The binder covered an almost entirely helical surface of the chaperone modulatory protein CbpM from Rhodospirillales, where leucines and other nonpolar side chains lay among arginines and acidic residues.

Target sequence: MIGIEVVVGQLSGLTRQDLERWISNQWVRPDIDDGTYVFREIDFARVRLIQELRDELLVNEEALPVVLLLLDQLYDQRRKMRELCDALRRTAPDDLRRKLAQHLVQSAL

Starting minibinder, 94 residues: SFVRFALRLARAGPEEQYRITFRLGYRFGLSRDDFSLFVSFLDMAAIFFDLFFGSEDNEDEAVEELQETADDHPRLSRLLRRLERDHEREQDRR

The two are predicted to dock like this:
């Protein structure tokens, strides 16, 4: 876990003012310990994602919250699909699982 | 192998997965259809792994099955080889 000054120092082109604004907007939500921000690896990865969306993909500040919301919803749907697949792996017969996988390959590819 | 990289990417945490996937699509200049095909392969790979294997102990078996699936699909095979070359060149620049 690292503090805000370390995060800003490790990410070229990121200002403290920008990161504080992102926290205020709740686009990244580090923990608060004794009045100080504490960034876990997932929080640092979130900051890197936001920076790349802004600086590389040129997503403007008004669109960033919409993009992040959609990405969060996509991840939630992928997590639920993973849980469903895990349940199927434990309970479904092999031939059914192979037919589902074949259908998936045909529809996705 | 690149299929192993793709499987690990497909199963990574969301922030890192999205960042790398966007970089592969945007920086390598993939067409909309090629980018969509790659994303579909990542989704398929994650679902396939969870349906049949479910643990890192089985990664080698999953990679073999995914490689065979890709080899049976010529457009996907060509795309993965292109991405492998472009990915290696980007890593050399770092």
């Amino acid at each position: 876990m690292i503090g805000i000054e370390v995060v800003v120092g490790q990410l070229s082109g990121l200002t403290r003012q920008d990161l504080e604004r992102w926290i205020s907007n709740q686009w990244v939500r580090p923990d608060i310990d004794d009045g100080t921000y504490v960034f876990r690896e997932i929080d640092f990865a979130r900051v890197r994602l936001i920076q790349e969306l802004r600086d590389e993909l040129l997503v403007n500040e008004e669109a960033l919250p919409v993009v992040l919301l959609l990405l969060d919803q996509l991840y939630d749907q992928r997590r639920k699909m993973r849980e469903l697949c895990d349940a199927l792996r434990r309970t479904a017969p092999d031939d059914l699982r192979r037919k589902l996988a074949q259908h998936l390959v045909q529809s996705a590819l | 192998s690149f299929v192993r990289f793709a499987l690990r990417l497909a199963r990574a945490g969301p922030e890192e997965q999205y960042r790398i996937t966007f970089r592969l699509g945007y920086r390598f200049g993939l067409s909309r259809d090629d980018f969509s095909l790659f994303v579909s392969f990542l989704d398929m790979a994650a679902i396939f792994f969870d349906l049949f294997f479910g643990s890192e102990d089985n990664e080698d078996e999953a990679v073999e099955e995914l490689q065979e699936t890709a080899d049976d699909h010529p457009r996907l095979s060509r795309l993965l080889r292109r991405l492998e070359r472009d990915h290696e060149r980007e890593q050399d620049r770092r």

All structures and effects on binding described here came from computation, not from experiment. At the start, binder helix 2 lay against target residues from Ala45 to Arg78, and helix 3 against those from Arg78 to Leu109. Each variant was built on, and compared with, the best design up to that point, called the parent.

Phe22Gln, in binder helix 2, was predicted to leave binding about the same. The phenylalanine had rested against target Leu53, Leu57 and Leu71, whereas glutamine only grazed Leu57, and binder Tyr18 lost its hydrogen bonds to the target backbone. The contacts did not explain why these losses cost so little. Phe22 stayed.

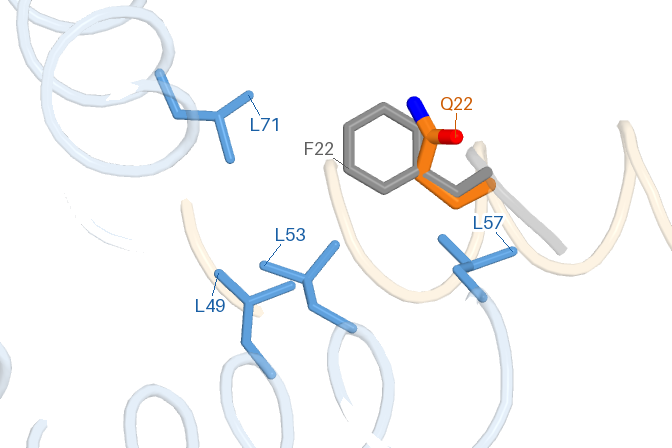
Phe22Gln beside target Leu49, Leu53, Leu57 and Leu71, with the old side chain in gray, the new one in orange and the target's residues in blue. Here and below, any dashes link polar atoms that lie close in one sampled model; some don't hold up in repeat predictions, and the text doesn't count them.

Phe53Asp, in helix 3, was predicted to impair binding. The phenylalanine had only brushed target Arg89, and the aspartate could not be placed reliably, so the cause remained unclear. The change was dropped.

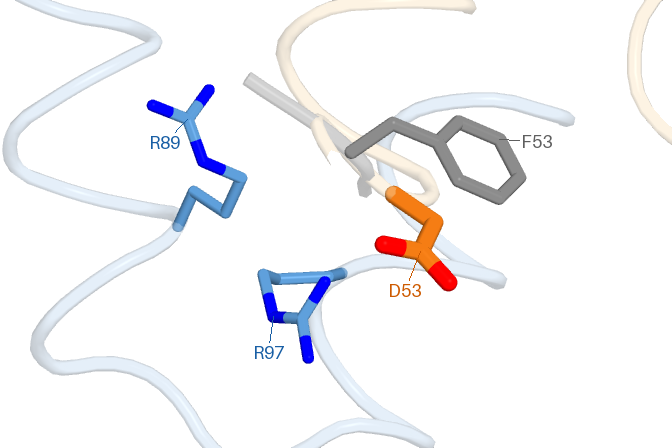
Phe53Asp with target Arg89 and Arg97.

For Glu15Tyr, in helix 2, the predicted effect was positive. The glutamate had lain against target Ala45, Arg46 and Leu49 and formed a salt bridge with Arg46. Tyrosine kept those neighbors, reached target Ile42, and hydrogen-bonded to Arg46 and Asp72. Its ring probably covered this partly nonpolar patch well enough to outweigh the loss of the salt bridge, and of another between binder Arg19 and target Glu52. This variant became the parent.

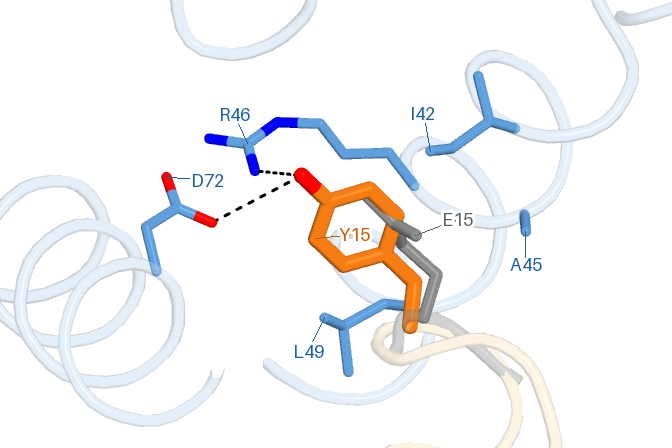
Glu15Tyr among target Ile42, Ala45, Arg46, Leu49 and Asp72.

Arg27Glu in helix 2 and Leu51Phe in helix 3 were together predicted to impair binding. Neither side chain at position 27 held a lasting contact with the target. Leu51 had touched target Cys85 and Leu88, with a backbone hydrogen bond to Arg97. Phenylalanine spread onto Arg97, Leu100 and Ala101 but lost that bond, while binder Met44 and Ile47 came away from target Leu104. The larger ring may have displaced its neighbors, but neither change was tested alone. Both were discarded.

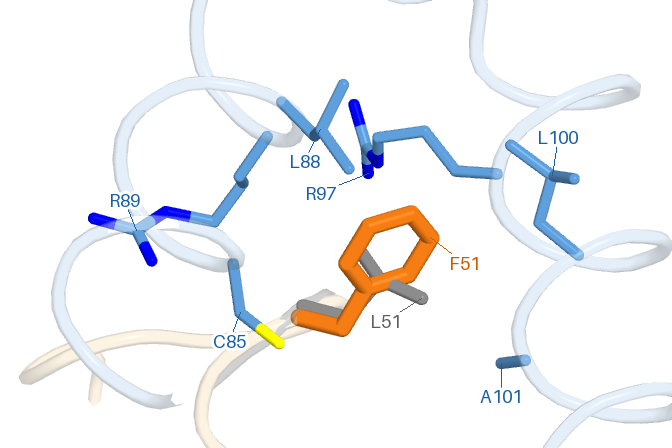
Leu51Phe with target Cys85, Leu88, Arg97, Leu100 and Ala101.

Tyr26Arg, in helix 2, had an essentially neutral predicted effect. Arginine preserved the tyrosine's contact with target Leu57 and added a salt bridge to Glu52, while binder Phe22 lost touch with target Leu53. The gain and loss may have offset each other, and the parent kept Tyr26.

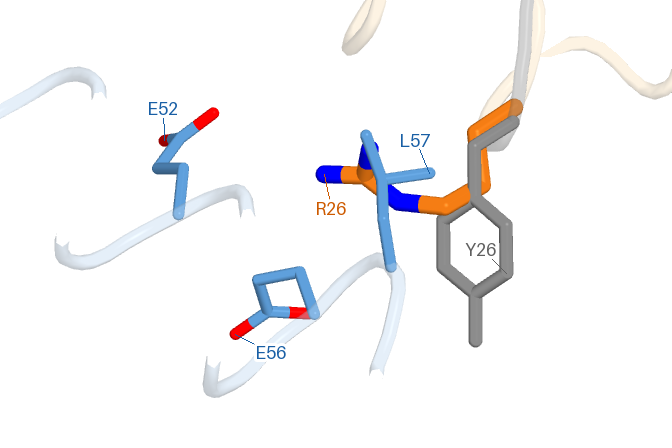
Tyr26Arg near target Glu52, Glu56 and Leu57.

Leu51His, in helix 3, was predicted to impair binding severely. Histidine stayed on target Cys85 but left Leu88 and Arg97, turning toward Arg82 and Asp86 and hydrogen-bonding to their backbone. Its own backbone bonded to target Arg89, while binder Asp50 lost its bond to that residue and its salt bridge to Arg82. The new polar contacts were apparently a poor exchange for the leucine's nonpolar fit. Leu51 was retained.

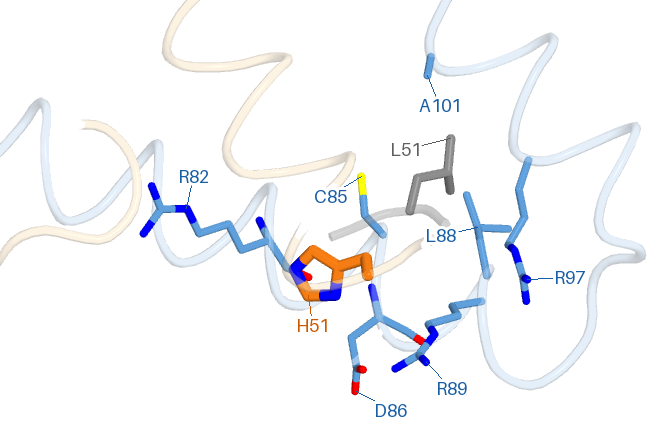
Leu51His among target Arg82, Cys85, Asp86, Leu88, Arg89 and Arg97.

With Phe53Tyr, in helix 3, predicted binding hardly moved. Both rings made only glancing contact with target Arg89. Since tyrosine was tolerated and aspartate was not, an aromatic ring here may have served the binder's own structure, although the interface contacts could not show this. The parent was unchanged.

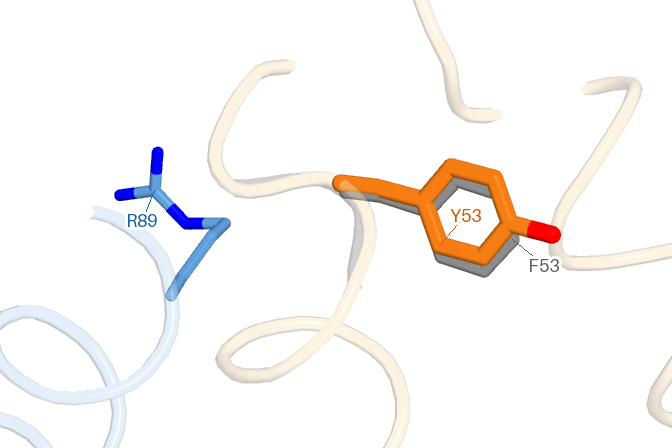
Phe53Tyr next to target Arg89.

The predicted effect of Phe52Gly, in helix 3, was negative. The ring had lain across target Arg97, Arg98 and Ala101, whereas glycine made only faint contact with Arg89. Binder Leu51 and Phe53 took up some of the vacated surface, evidently without making up for the missing side chain. Glycine's flexibility may also have loosened the helix. The variant was set aside.

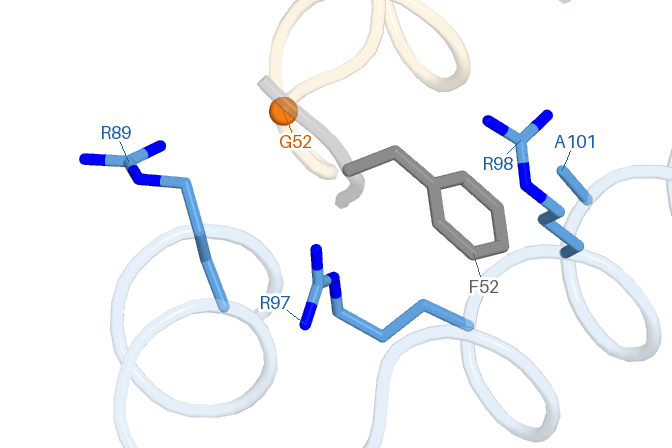
Phe52Gly with target Arg89, Arg97, Arg98 and Ala101.

Arg23Val, in helix 2, was predicted to impair binding. Arginine had formed a salt bridge with target Glu52, which the short, uncharged valine scarcely reached. Binder Arg19 and Arg27 picked up salt bridges to target Glu52 and Glu56, but binder Tyr18 and Phe22 lost some of their contact with target leucines. The long, positive side chain seemed to help seat the helix, and it was kept.

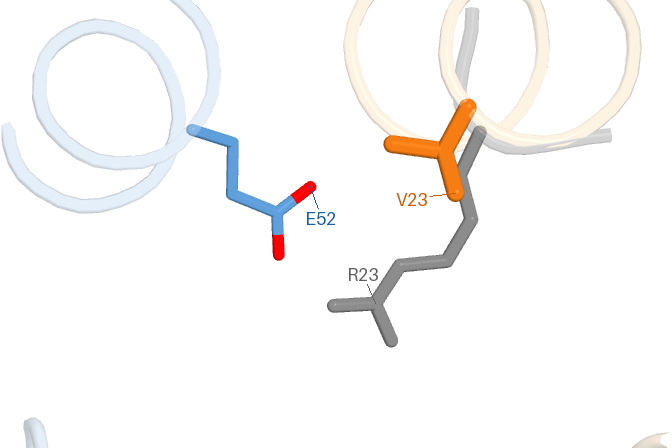
Arg23Val beside target Glu52.

Met44His, in helix 3, made no appreciable difference to predicted binding. Histidine met target Leu104, Val105 and Leu109 just as methionine had, which suggested that this site could accept a more polar side chain covering the same surface. Met44 remained in the parent.

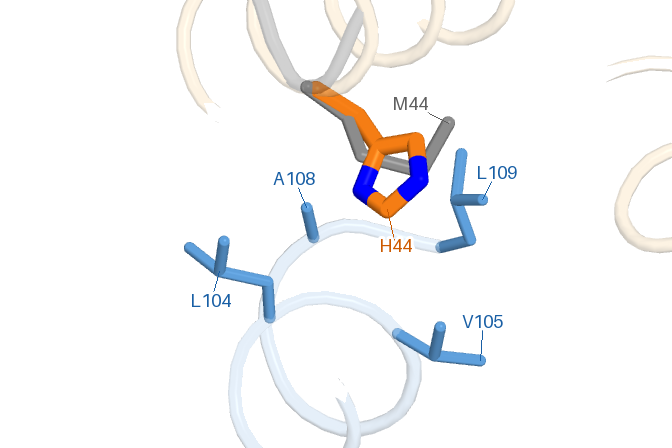
Met44His with target Leu104, Val105, Ala108 and Leu109.

Asp43Asn and Phe52Leu, made together in helix 3, were predicted to improve binding greatly. Position 43 had no persistent target contact before or after, and leucine touched target Arg97, Arg98 and Ala101 as phenylalanine had. Nearby, binder Phe48 reached target Val105, and binder Asp50 gained contact with Cys85 and a salt bridge to Arg78, though some nonpolar contacts were lost elsewhere. The helix may have settled differently, but the contacts did not account for the size of the gain, and neither change could be credited alone. Both were carried into the new parent.

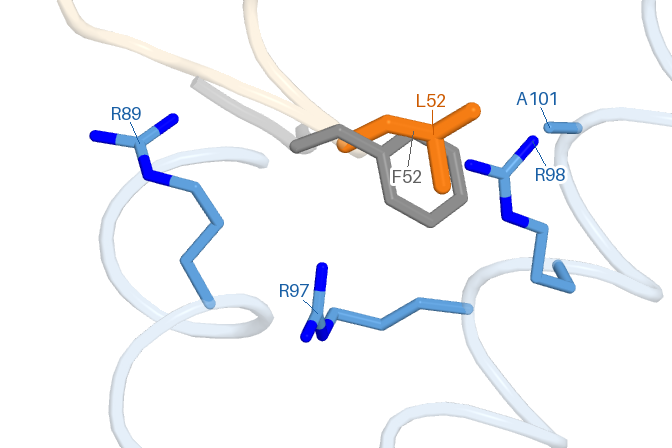
Phe52Leu with target Arg89, Arg97, Arg98 and Ala101.

Ile47Asp, in helix 3, was predicted to improve binding. Isoleucine had sat against target Met81 and Leu104. Aspartate left Met81, kept Leu104, touched Cys85 and formed a salt bridge with Arg78, replacing the one from binder Asp50. The backbone of binder Asn43 also gained a hydrogen bond to that arginine. An acid probably suited this seemingly nonpolar site because the target's positive charge lay within reach. This variant took over as the parent.

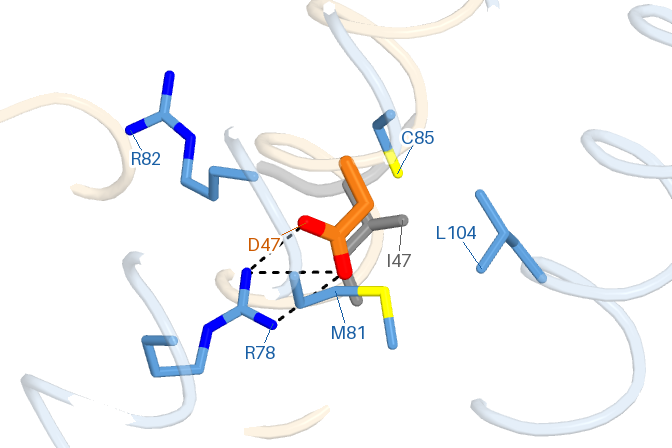
Ile47Asp among target Arg78, Met81, Arg82, Cys85 and Leu104.

The combined predicted effect of Tyr15Phe in helix 2 and Ser40Arg in helix 3 was negligible. Phenylalanine covered target Ile42, Ala45, Arg46 and Leu49 but lacked the tyrosine's hydrogen bond to Arg46. Arginine replaced the serine's contact with target Ala108 by a hydrogen bond to its backbone. The ring at position 15 thus appeared to matter more than the hydroxyl, unless the two changes cancelled out. Neither was adopted.

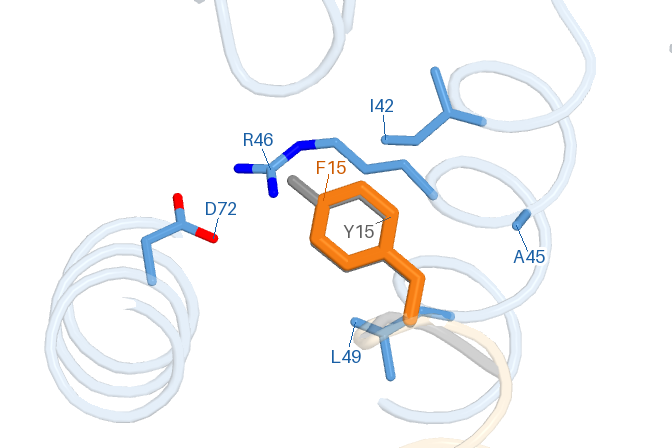
Tyr15Phe with target Ile42, Ala45, Arg46, Leu49 and Asp72.

For Asp47Trp, in helix 3, the predicted effect was negative. Tryptophan lay against target Met81, Cys85 and Leu104, but the salt bridge to Arg78 disappeared, as did the hydrogen bonds from binder Asn43 to the same arginine. As the comparison with isoleucine had suggested, charge pairing seemed worth more here than nonpolar bulk. Asp47 stayed.

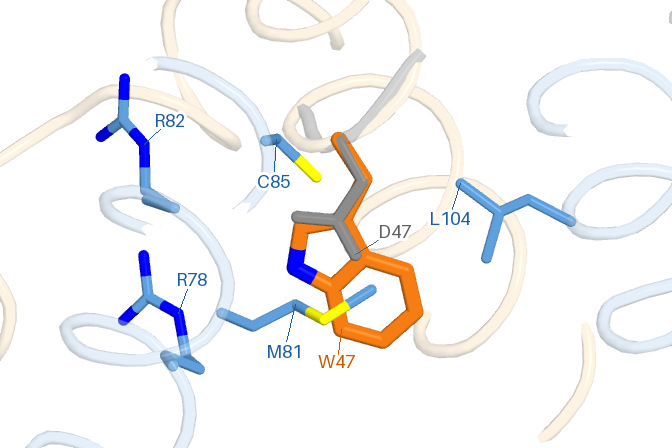
Asp47Trp beside target Arg78, Met81, Arg82, Cys85 and Leu104.

Tyr15Arg, in helix 2, had a strongly negative predicted effect. Arginine gave up the patch that tyrosine had covered and leaned on target Tyr75, with its charge close to that of target Arg46. Binder Tyr18 also lost its hydrogen bonds to the backbone of target Leu71 and Tyr75. Repulsion and lost packing probably both contributed, and the change was rejected.

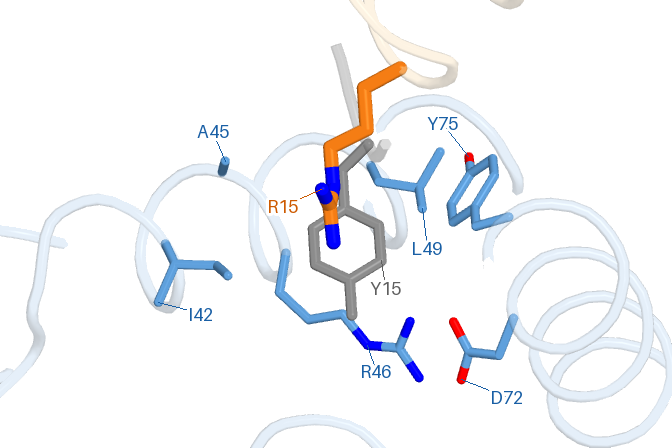
Tyr15Arg with target Ile42, Ala45, Arg46, Leu49 and Tyr75.

Leu51Lys, in helix 3, was predicted to impair binding sharply. In this parent, leucine nestled among target Cys85, Leu88, Arg97, Leu100 and Ala101, with its backbone bonded to Arg97. The lysine's position was too uncertain to interpret, though a positive charge would plausibly be unwelcome in a nonpolar pocket bordered by arginines. The parent was retained.

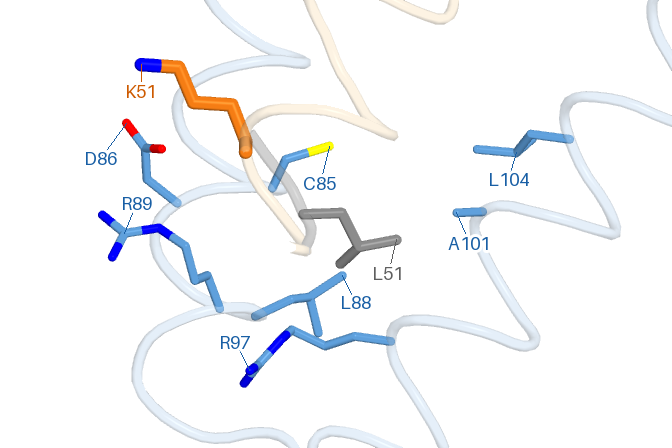
Leu51Lys among target Cys85, Leu88, Arg89, Arg97 and Ala101.

The best design overall carried Glu15Tyr, Asp43Asn, Ile47Asp and Phe52Leu. It was predicted to bind far better than the start, and its interface was modelled with confidence.

Final sequence: SFVRFALRLARAGPYEQYRITFRLGYRFGLSRDDFSLFVSFLNMAADFFDLLFGSEDNEDEAVEELQETADDHPRLSRLLRRLERDHEREQDRR

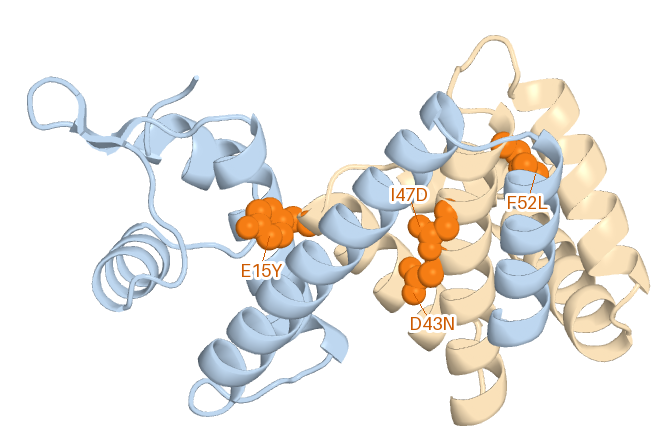
The whole final complex, with the target in pale blue, the binder in pale orange and the side chains that differ from the start as orange spheres.

On binder helix 2, the predictions favored an aromatic ring at position 15, covering target Ile42, Ala45, Arg46 and Leu49, and an arginine at position 23, paired with target Glu52. On helix 3 they favored aspartate at position 47, facing target Arg78, and leucine at position 51, in the pocket around target Cys85 and Leu88. Binder position 52 did best with a nonpolar side chain over target Arg97, Arg98 and Ala101, specifically leucine accompanied by Asn43. Binder positions 22, 26 and 44 each tolerated the one replacement tried, and position 53 accepted either phenylalanine or tyrosine.

The predictions weighed most heavily against arginine at binder position 15 and histidine or lysine at position 51. They also disfavored valine at 23, nonpolar bulk in place of the acid at 47, glycine at 52 and aspartate at 53. Broadly, they favored keeping the target's nonpolar patches at positions 15 and 51 covered while offering opposite charges to its Glu52 and Arg78.